The target, a DUF7674 family protein from Chitinophagaceae, had the sequence: MLNQYEVPALIADEFPEIREPLAKLSNNGNITKVVEVFARYTEENVHDHNLHIVEKCMKLADRIYVKGNEIVKNAIENVFIFSFSTMRHLCNRVEWRIIQARIPVTLYSTYIKQVNHSED

The starting design, an 84-residue minibinder, had the sequence: NVSFFAGGADDELENELLIFILRLVRLIVGPDLARDIERELIRMARRGNSLEEIIERLREWVDNSEELTDDQRRFLYAFIREFD

Predicted starting complex, target first:
Amino acid sequence: MLNQYEVPALIADEFPEIREPLAKLSNNGNITKVVEVFARYTEENVHDHNLHIVEKCMKLADRIYVKGNEIVKNAIENVFIFSFSTMRHLCNRVEWRIIQARIPVTLYSTYIKQVNHSED
Amino acid sequence: NVSFFAGGADDELENELLIFILRLVRLIVGPDLARDIERELIRMARRGNSLEEIIERLREWVDNSEELTDDQRRFLYAFIREFD
């Protein structure tokens, strides 16, 4: 299983431009803050229409989610997947369909469950 | 891998969306319940039905399927709304 101390380097290796903010967070195992940096980076790339980067973000988030321990999984759910509603609002209808198709179904199914619970 | 729609430059996105739909339905309801609706949606795509017609058929299937649990049905309605 992937633990909270391994995640910052994994993200930084894939996305070097956020290496420095991730390094500043590394010592405490504060996985919530680490995933916040990653989610904001993904949102920025949605806003900027960098769809290849967004797809890479989704694939890495899925890998972290699937392989992560309980603390890591909870951070992906509560921060990264939770941010999908923000990403949707940054997109028009056609853009969102393109992004939807590139979200791994494990992440997307969790997002839909969040949507249903918020409507309860 | 597999192409279901024919013609034009828009085929690639529509194929990706159909694959996504089929994968999600199968994940939520399981392979046994999904089998018949998967085959029907694929047949619709091969006949040239639009993605919008395919989504509408999925909605009708969710409306009429008595074998879905309440949670599965609620999920699929939410999915259809988000996808549209």
């Amino acid at each position: 299983m992937l633990n909270q101390y391994e995640v910052p380097a994994l993200i930084a290796d894939e996305f070097p431009e956020i290496r420095e903010p991730l390094a500043k967070l590394s010592n405490n195992g504060n996985i919530t803050k680490v995933v916040e940096v990653f989610a904001r980076y993904t949102e920025e790339n949605v806003h900027d229409h960098n769809l290849h980067i967004v797809e890479k973000c989704m694939k890495l988030a899925d890998r972290i989610y699937v392989k992560g321990n309980e603390i890591v999984k909870n951070a992906i759910e509560n921060v990264f997947i939770f941010s999908f509603s923000t990403m949707r609002h940054l997109c028009n209808r056609v853009e969102w369909r393109i992004i939807q198709a590139r979200i791994p179904v494990t992440l997307y199914s969790t997002y839909i469950k969040q949507v249903n619970h918020s409507e309860d | 891998n597999v192409s279901f729609f024919a013609g034009g430059a828009d085929d690639e996105l529509e194929n990706e969306l159909l694959i996504f739909i089929l994968r999600l339905v199968r994940l939520i309801v399981g392979p046994d319940l999904a089998r018949d609706i998967e085959r029907e949606l694929i047949r619709m795509a091969r006949r040239g039905n639009s993605l919008e017609e395919i989504i509408e058929r999925l909605r009708e299937w969710v409306d009429n399927s008595e074998e879905l649990t309440d949670d599965q049905r609620r999920f699929l309605y939410a999915f259809i709304r988000e996808f549209d």

The site was a largely helical stretch of the target from Arg88 to Asp120, so below, residues numbered 88 or higher are the target's and all others the binder's. Nonpolar side chains from the binder's first and fourth helices covered Ile98, Ala101, Val105, Tyr108 and Ile112, while salt bridges reached Arg88, Arg97, Arg102, Glu119 and Asp120.

Binding was never measured; all structures and outcomes came from a structure prediction model. Each mutant was built on and compared with the baseline, the best design so far, and its edits were kept only if it ranked higher.

## Mutant 1

The edits p.Ala78Tyr/p.Arg81His altered the fourth helix, where Ala78 grazed the target's Ile112 and Asn116, and Arg81 formed a salt bridge with Glu119. Predicted binding after these edits was weaker. Tyr78 packed against Ile112 and Val115, but His81 made no lasting contact, and the Glu52–Arg97 and Arg74–Asp120 bridges also disappeared. The added packing apparently could not repay the lost charge pairs.

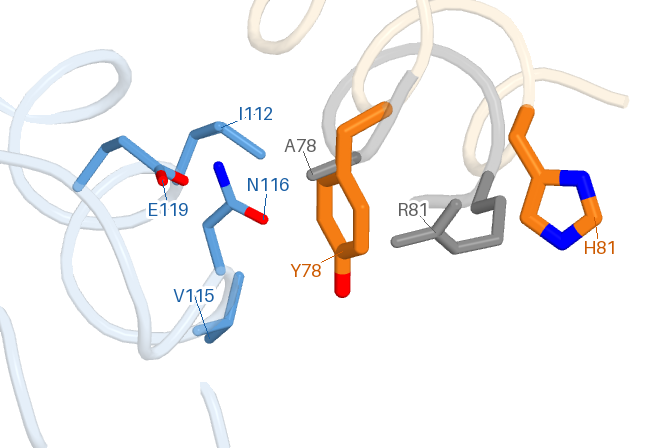
The p.Ala78Tyr/p.Arg81His edits, with old side chains in gray, new ones in orange, and target Ile112, Val115, Asn116 and Glu119 in blue. Only one of the repeated predictions is pictured each time, with dashes for its possible hydrogen bonds; a bond that most other predictions lack is treated as absent in the text.

## Mutant 2

In p.Glu52Gly/p.Arg74Gln/p.Glu82Tyr, the replaced residues had formed salt bridges with the target's Arg97, Asp120 and Arg88, respectively. With these edits made, the binder was predicted to bind far worse. Gly52 and Gln74 held no contacts, while Tyr82 lay against Ile112 and Val115 and hydrogen-bonded to Glu119. Stripping away so much charge complementarity was the likely cause.

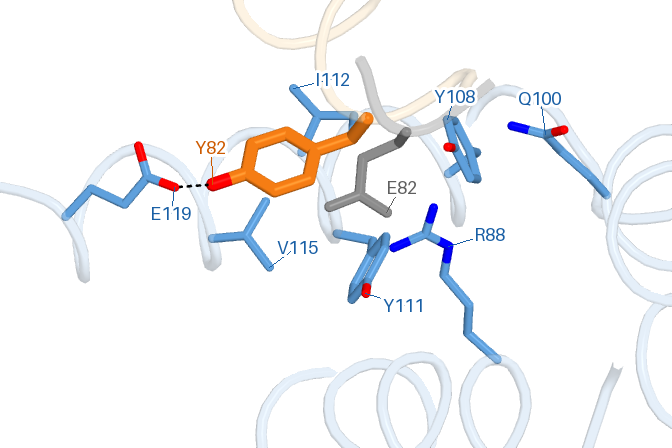
The p.Glu82Tyr edit among target Arg88, Ile112, Val115 and Glu119.

## Mutant 3

The pair p.Phe4Tyr/p.Leu27His changed a loop residue with no stable target contact and a first-helix leucine resting on the target's Val105. As for the outcome, the binder ended up binding better in the model, and this mutant became the baseline. Tyr4 remained unengaged and His27 still rested on Val105, which Phe20 ceased to touch. Position 27 seemed to tolerate a polar ring, but the contacts did not explain the gain.

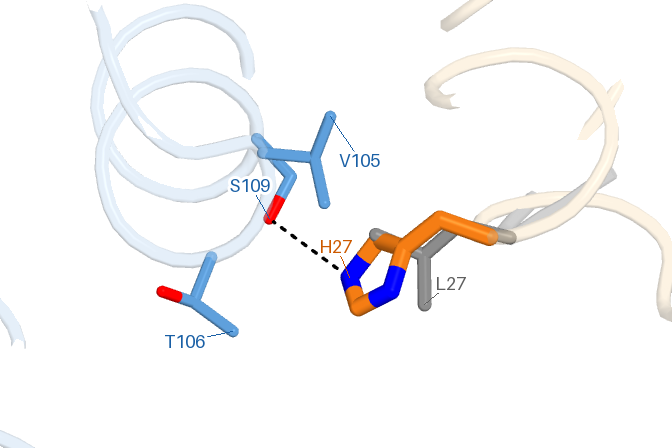
The p.Leu27His edit beside target Val105, Thr106 and Ser109.

## Mutant 4

Before p.Arg74Leu/p.Phe79Glu/p.Glu82Lys, Arg74 paired with the target's Asp120, Phe79 leaned on Tyr108, and Glu82 paired with Arg88. In a word, the predicted result was worse, and by a wide margin. The model could not place the binder with confidence. Plausibly, a carboxylate was ill suited to aromatic packing and Lys82 repelled Arg88, while Leu74 could form no salt bridge.

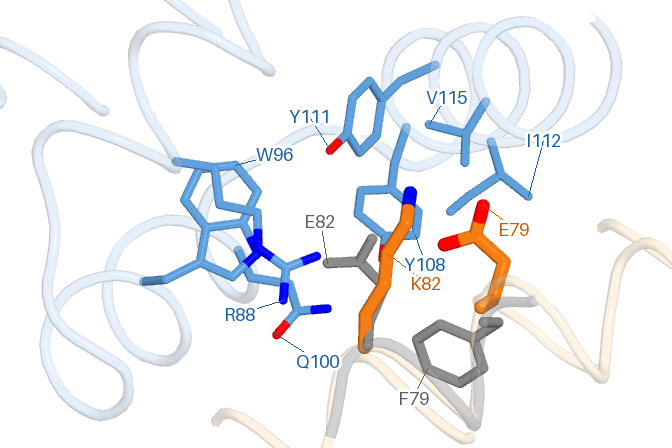
The p.Phe79Glu/p.Glu82Lys edits, laid onto the baseline pose, near target Arg88, Tyr108 and Ile112.

## Mutant 5

The edits p.Ser3Asn/p.Arg26Glu replaced a loop residue and a first-helix residue, neither in steady contact with the target. Incorporating them boosted predicted affinity, and both entered the baseline. Neither new residue engaged the target, although Leu13 gained packing against Arg97. A more negative binder may have suited the site's arginines, but the contacts offered no direct explanation.

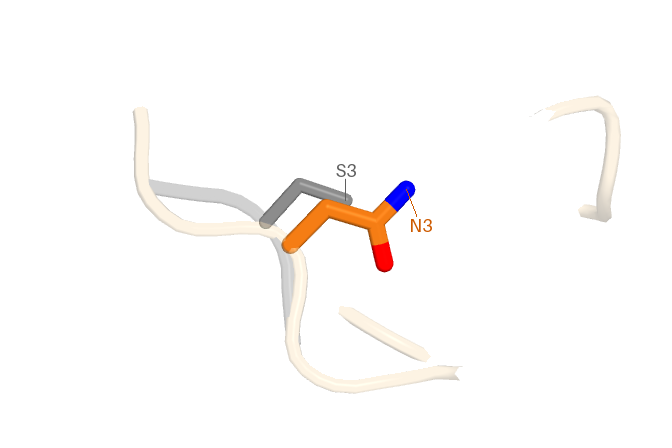
The p.Ser3Asn edit, with no target residue near enough to be drawn.

## Mutant 6

In p.Leu17Asp/p.Phe79Leu, the original side chains lay against the target's Arg97 and Tyr108, respectively. Upon these edits, the complex was predicted to form far less readily, and no reliable pose emerged. Aspartate might pair with an arginine, but Leu17 had probably been covering the nonpolar stem of Arg97, a poor place for a charge. Leu79 also lacked the ring that had met Tyr108.

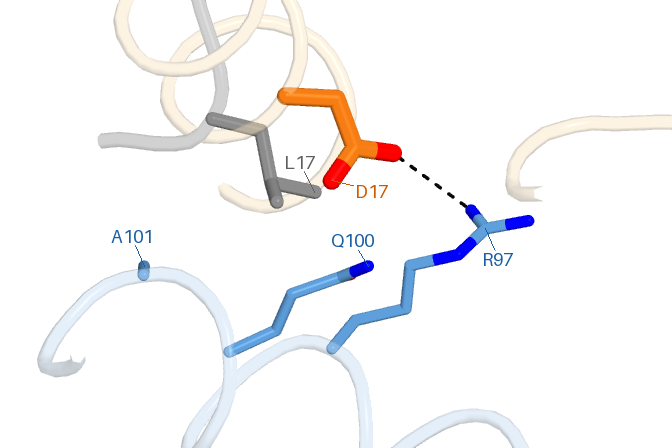
The p.Leu17Asp edit near target Arg97, Gln100 and Ala101.

## Mutant 7

The edits p.Leu13Ile/p.Glu16Trp/p.Arg74His replaced a leucine touching the target's Arg97 and Ile98, a glutamate paired with Arg102, and an arginine that engaged Asn116 and Asp120. Modelled binding afterwards was much weaker. Ile13 kept only Ile98, Trp16 packed against Arg102, and His74 merely brushed Asn116. Losing salt bridges at both ends of the interface probably outweighed the tryptophan's packing.

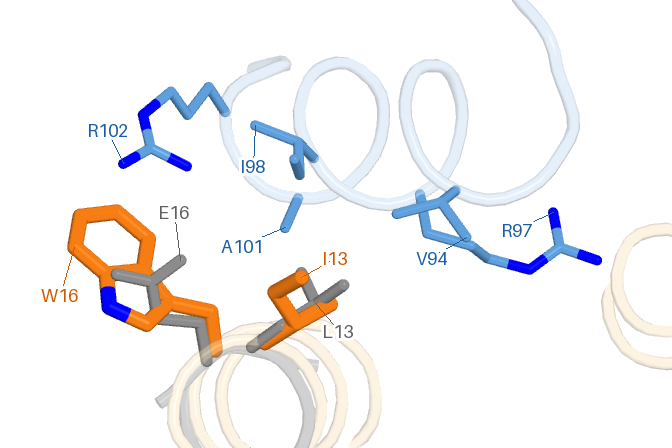
The p.Leu13Ile/p.Glu16Trp edits beside target Arg97, Ile98 and Arg102.

## Mutant 8

Ahead of p.Glu82Arg/p.Asp84Phe, Glu82 paired with the target's Arg88, hydrogen-bonded to Trp96 and Tyr108, and touched Ile112, while the backbone of the terminal Asp84 bonded to Arg93. If these edits were made, the model indicated, the binder would bind far worse. Arg82 turned to Val115 and Glu119, Phe84 only skimmed Arg93 and Arg97, and both Leu13 and Phe83 lost hold of Arg97. The binder's acidic end had seemingly anchored it among these arginines.

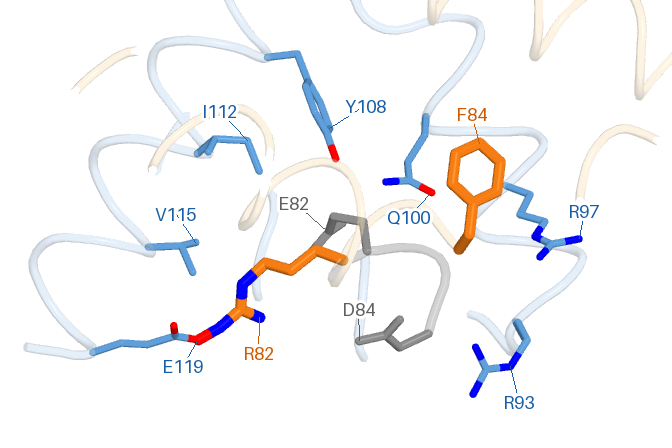
The p.Glu82Arg/p.Asp84Phe edits with target Arg93, Arg97, Val115 and Glu119.

## Mutant 9

The pair p.Leu13Ala/p.Leu24Lys removed first-helix leucines that had covered the target's Arg97 and Ile98, and Val105 and Tyr108, respectively. As for this mutant, it ended up binding much worse in the prediction, with no trustworthy pose. Alanine presumably left a gap, while lysine brought a charge onto a hydrophobic patch; either could have been responsible.

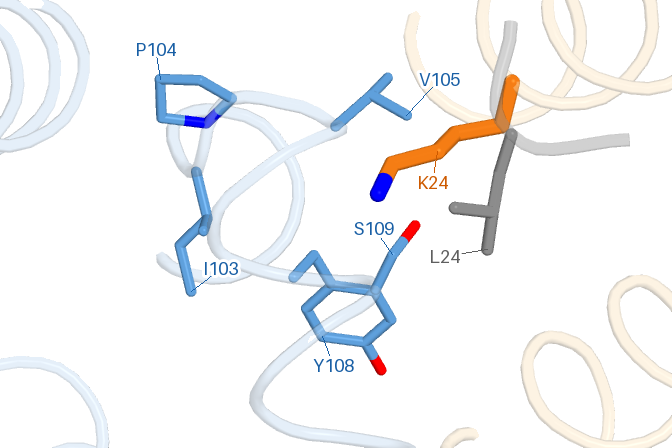
The p.Leu24Lys edit near target Val105, Tyr108 and Ser109.

## Mutant 10

In p.Leu24Met/p.Phe83Ile, Leu24 had rested on the target's Val105 and Tyr108, and Phe83 had met Arg97 through both packing and a backbone hydrogen bond. Summed up in a word, the computed outcome was worse. Met24 kept the leucine's partners and added Ser109. Ile83 kept the hydrogen bond but not the packing, and Leu13 also left Arg97. Poorer coverage of that arginine was a plausible cause.

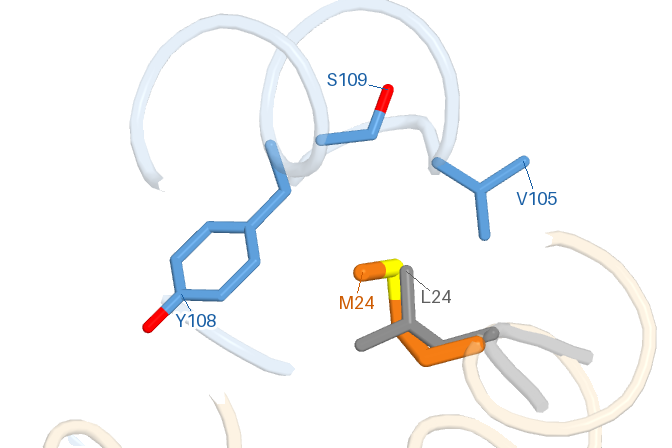
The p.Leu24Met edit against target Val105, Tyr108 and Ser109.

## Mutant 11

The edits p.Leu24Ile/p.Glu53Gln/p.Ser65Thr changed the same leucine on the target's Val105 and Tyr108, along with third-helix and loop residues that made no lasting contact. Incorporating them raised predicted affinity, giving a new baseline. Ile24 retained both partners, and Gln53 and Thr65 stayed unengaged. A branched hydrophobic residue appeared to suit this patch, but the unchanged contacts could not assign the gain to any one edit.

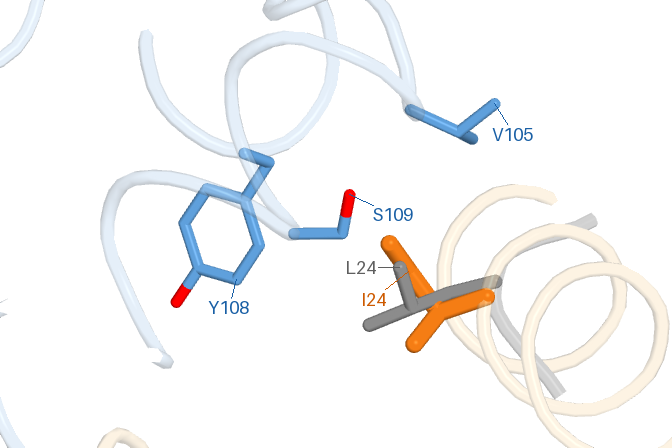
The p.Leu24Ile edit against target Val105, Tyr108 and Ser109.

## Mutant 12

Before p.Phe75Met/p.Glu82Met, Phe75 covered the target's Ser109, Ile112 and Lys113, while Glu82 contacted Arg88, Arg97, Tyr108 and Ile112. Upon these edits, the modelled complex formed less readily. Met75 lost Ser109, which His27 picked up, and Met82 packed among Tyr108, Tyr111, Ile112 and Val115. This nonpolar contact probably compensated only partly for the glutamate's salt bridge and hydrogen bonding.

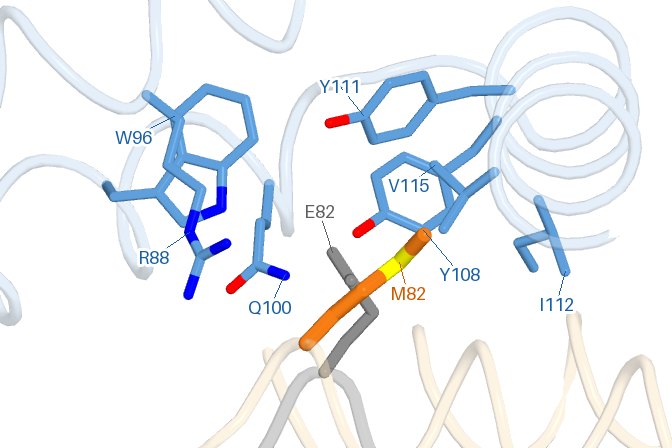
The p.Glu82Met edit among target Arg88, Tyr108, Tyr111, Ile112 and Val115.

## Mutant 13

The edits p.Leu13Lys/p.Arg74Tyr/p.Phe79His replaced residues that met the target's Arg97 and Ile98, Asp120, and Tyr108, respectively. Binding after them was predicted to be far weaker, and the binder's placement was uncertain. Lys13 would have set a positive charge beside Arg97, Tyr74 could not supply one for Asp120, and His79 offered a smaller, more polar ring. Each may have contributed.

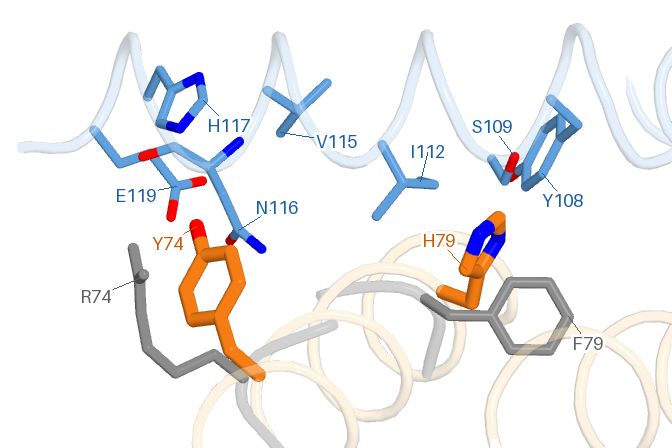
The p.Arg74Tyr/p.Phe79His edits, laid onto the baseline pose, near target Tyr108, Ile112 and Asn116.

## Mutant 14

In p.Phe79Arg/p.Glu82Lys/p.Phe83Asp, the phenylalanines had packed against the target's Tyr108 and against Arg97 and Gln100, respectively, and Glu82 had paired with Arg88. With these edits made, the binder was expected to bind far worse. No dependable pose was found, probably because charges replaced both packing rings while lysine again confronted Arg88.

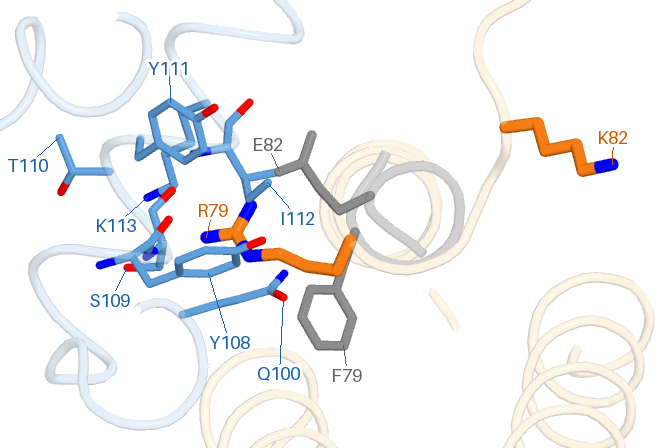
The p.Phe79Arg/p.Glu82Lys edits, laid onto the baseline pose, near target Gln100, Tyr108 and Ile112.

## Mutant 15

The pair p.Leu13Ile/p.Phe79Ile put isoleucine in place of residues touching the target's Arg97 and Ile98, and Tyr108, respectively. As for these edits, the binder ended up with much poorer predicted binding. Ile13 again held only Ile98, and Ile79 contacted Ile112 instead of Tyr108. Both positions remained hydrophobic, which suggested that side-chain shape and reach mattered at one or both.

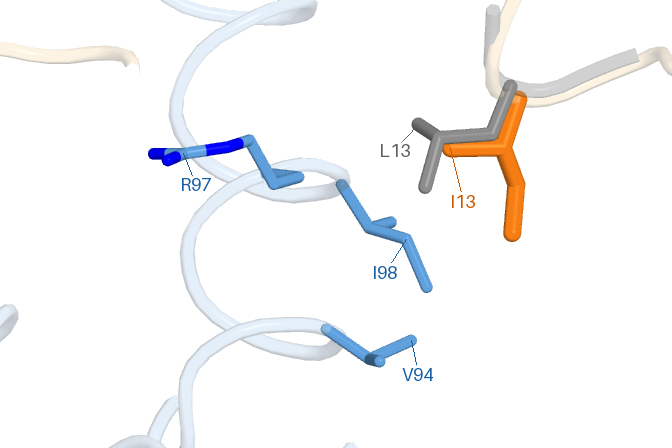
The p.Leu13Ile edit beside target Val94, Arg97 and Ile98.

## Mutant 16

Prior to p.Phe75Trp/p.Ala78Glu/p.Glu82Leu, Phe75 lay over the target's Ser109, Ile112 and Lys113, Ala78 lightly touched Ile112 and Asn116, and Glu82 bonded to Arg88, Arg97 and Tyr108. Put briefly, the prediction was far worse, and the model settled on no convincing arrangement. Tryptophan may have crowded the interface, Glu78 would have placed a charge beside Ile112, and Leu82 could not pair with Arg88.

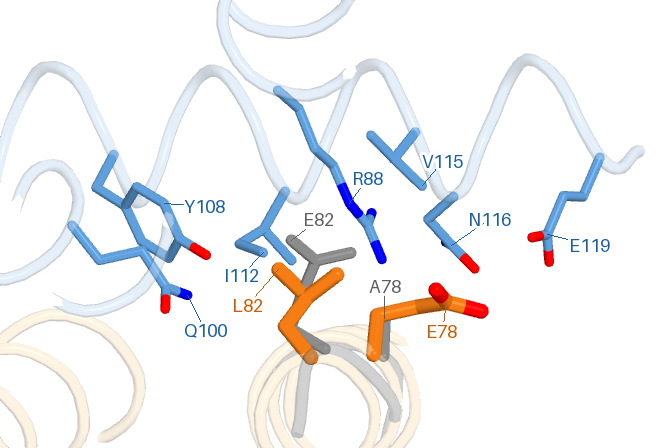
The p.Ala78Glu/p.Glu82Leu edits near target Arg88, Tyr108, Ile112 and Asn116.

## The resulting design

Mutant 11 was the best design overall, carrying p.Ser3Asn/p.Phe4Tyr/p.Leu24Ile/p.Arg26Glu/p.Leu27His/p.Glu53Gln/p.Ser65Thr. It was predicted to bind far better than the starting design, through a confidently modelled interface.

Its sequence was: NVNYFAGGADDELENELLIFILRIVEHIVGPDLARDIERELIRMARRGNSLEQIIERLREWVDNTEELTDDQRRFLYAFIREFD

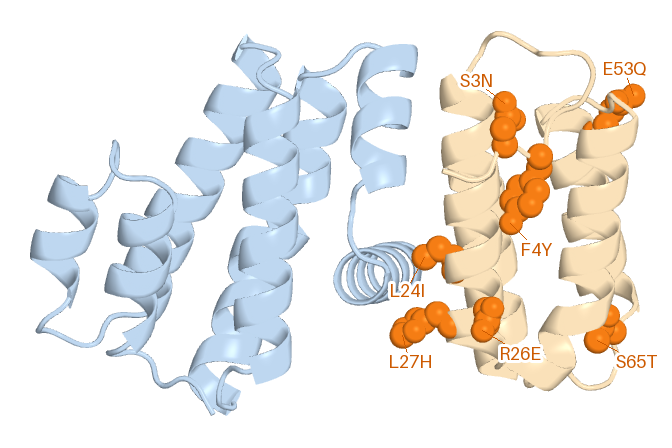
The final complex, with the target in pale blue, the binder in pale orange, and side chains differing from the start as orange spheres.

The predictions favored a hydrophobic center flanked by matched charges, although no edit was tested alone. On the binder's first helix, they favored leucines at 13 and 17 against the target's Arg97, with Leu13 also on Ile98, and a branched nonpolar residue at 24 on Val105 and Tyr108. Phe20, never edited, covered Gln100, Ala101 and Tyr108. On the fourth helix, they favored phenylalanines at 75 over Ile112 and Lys113, at 79 against Tyr108, and at 83 against Arg97 and Gln100, with a small residue at 78.

Around this center, the preferred binder offered Glu16 to the target's Arg102, Glu82 to Arg88, Arg74 to Asp120 and Arg81 to Glu119, and ended in Asp84 near Arg93. Every mutant that replaced Leu13, Arg74, Phe79 or Glu82 ranked lower. The predictions thus argued against putting charges at packing positions, facing target arginines with positive residues, or trading salt bridges for bulk. They favored keeping these anchors and confining change to conservative packing edits, the rim at position 27, and residues outside the interface.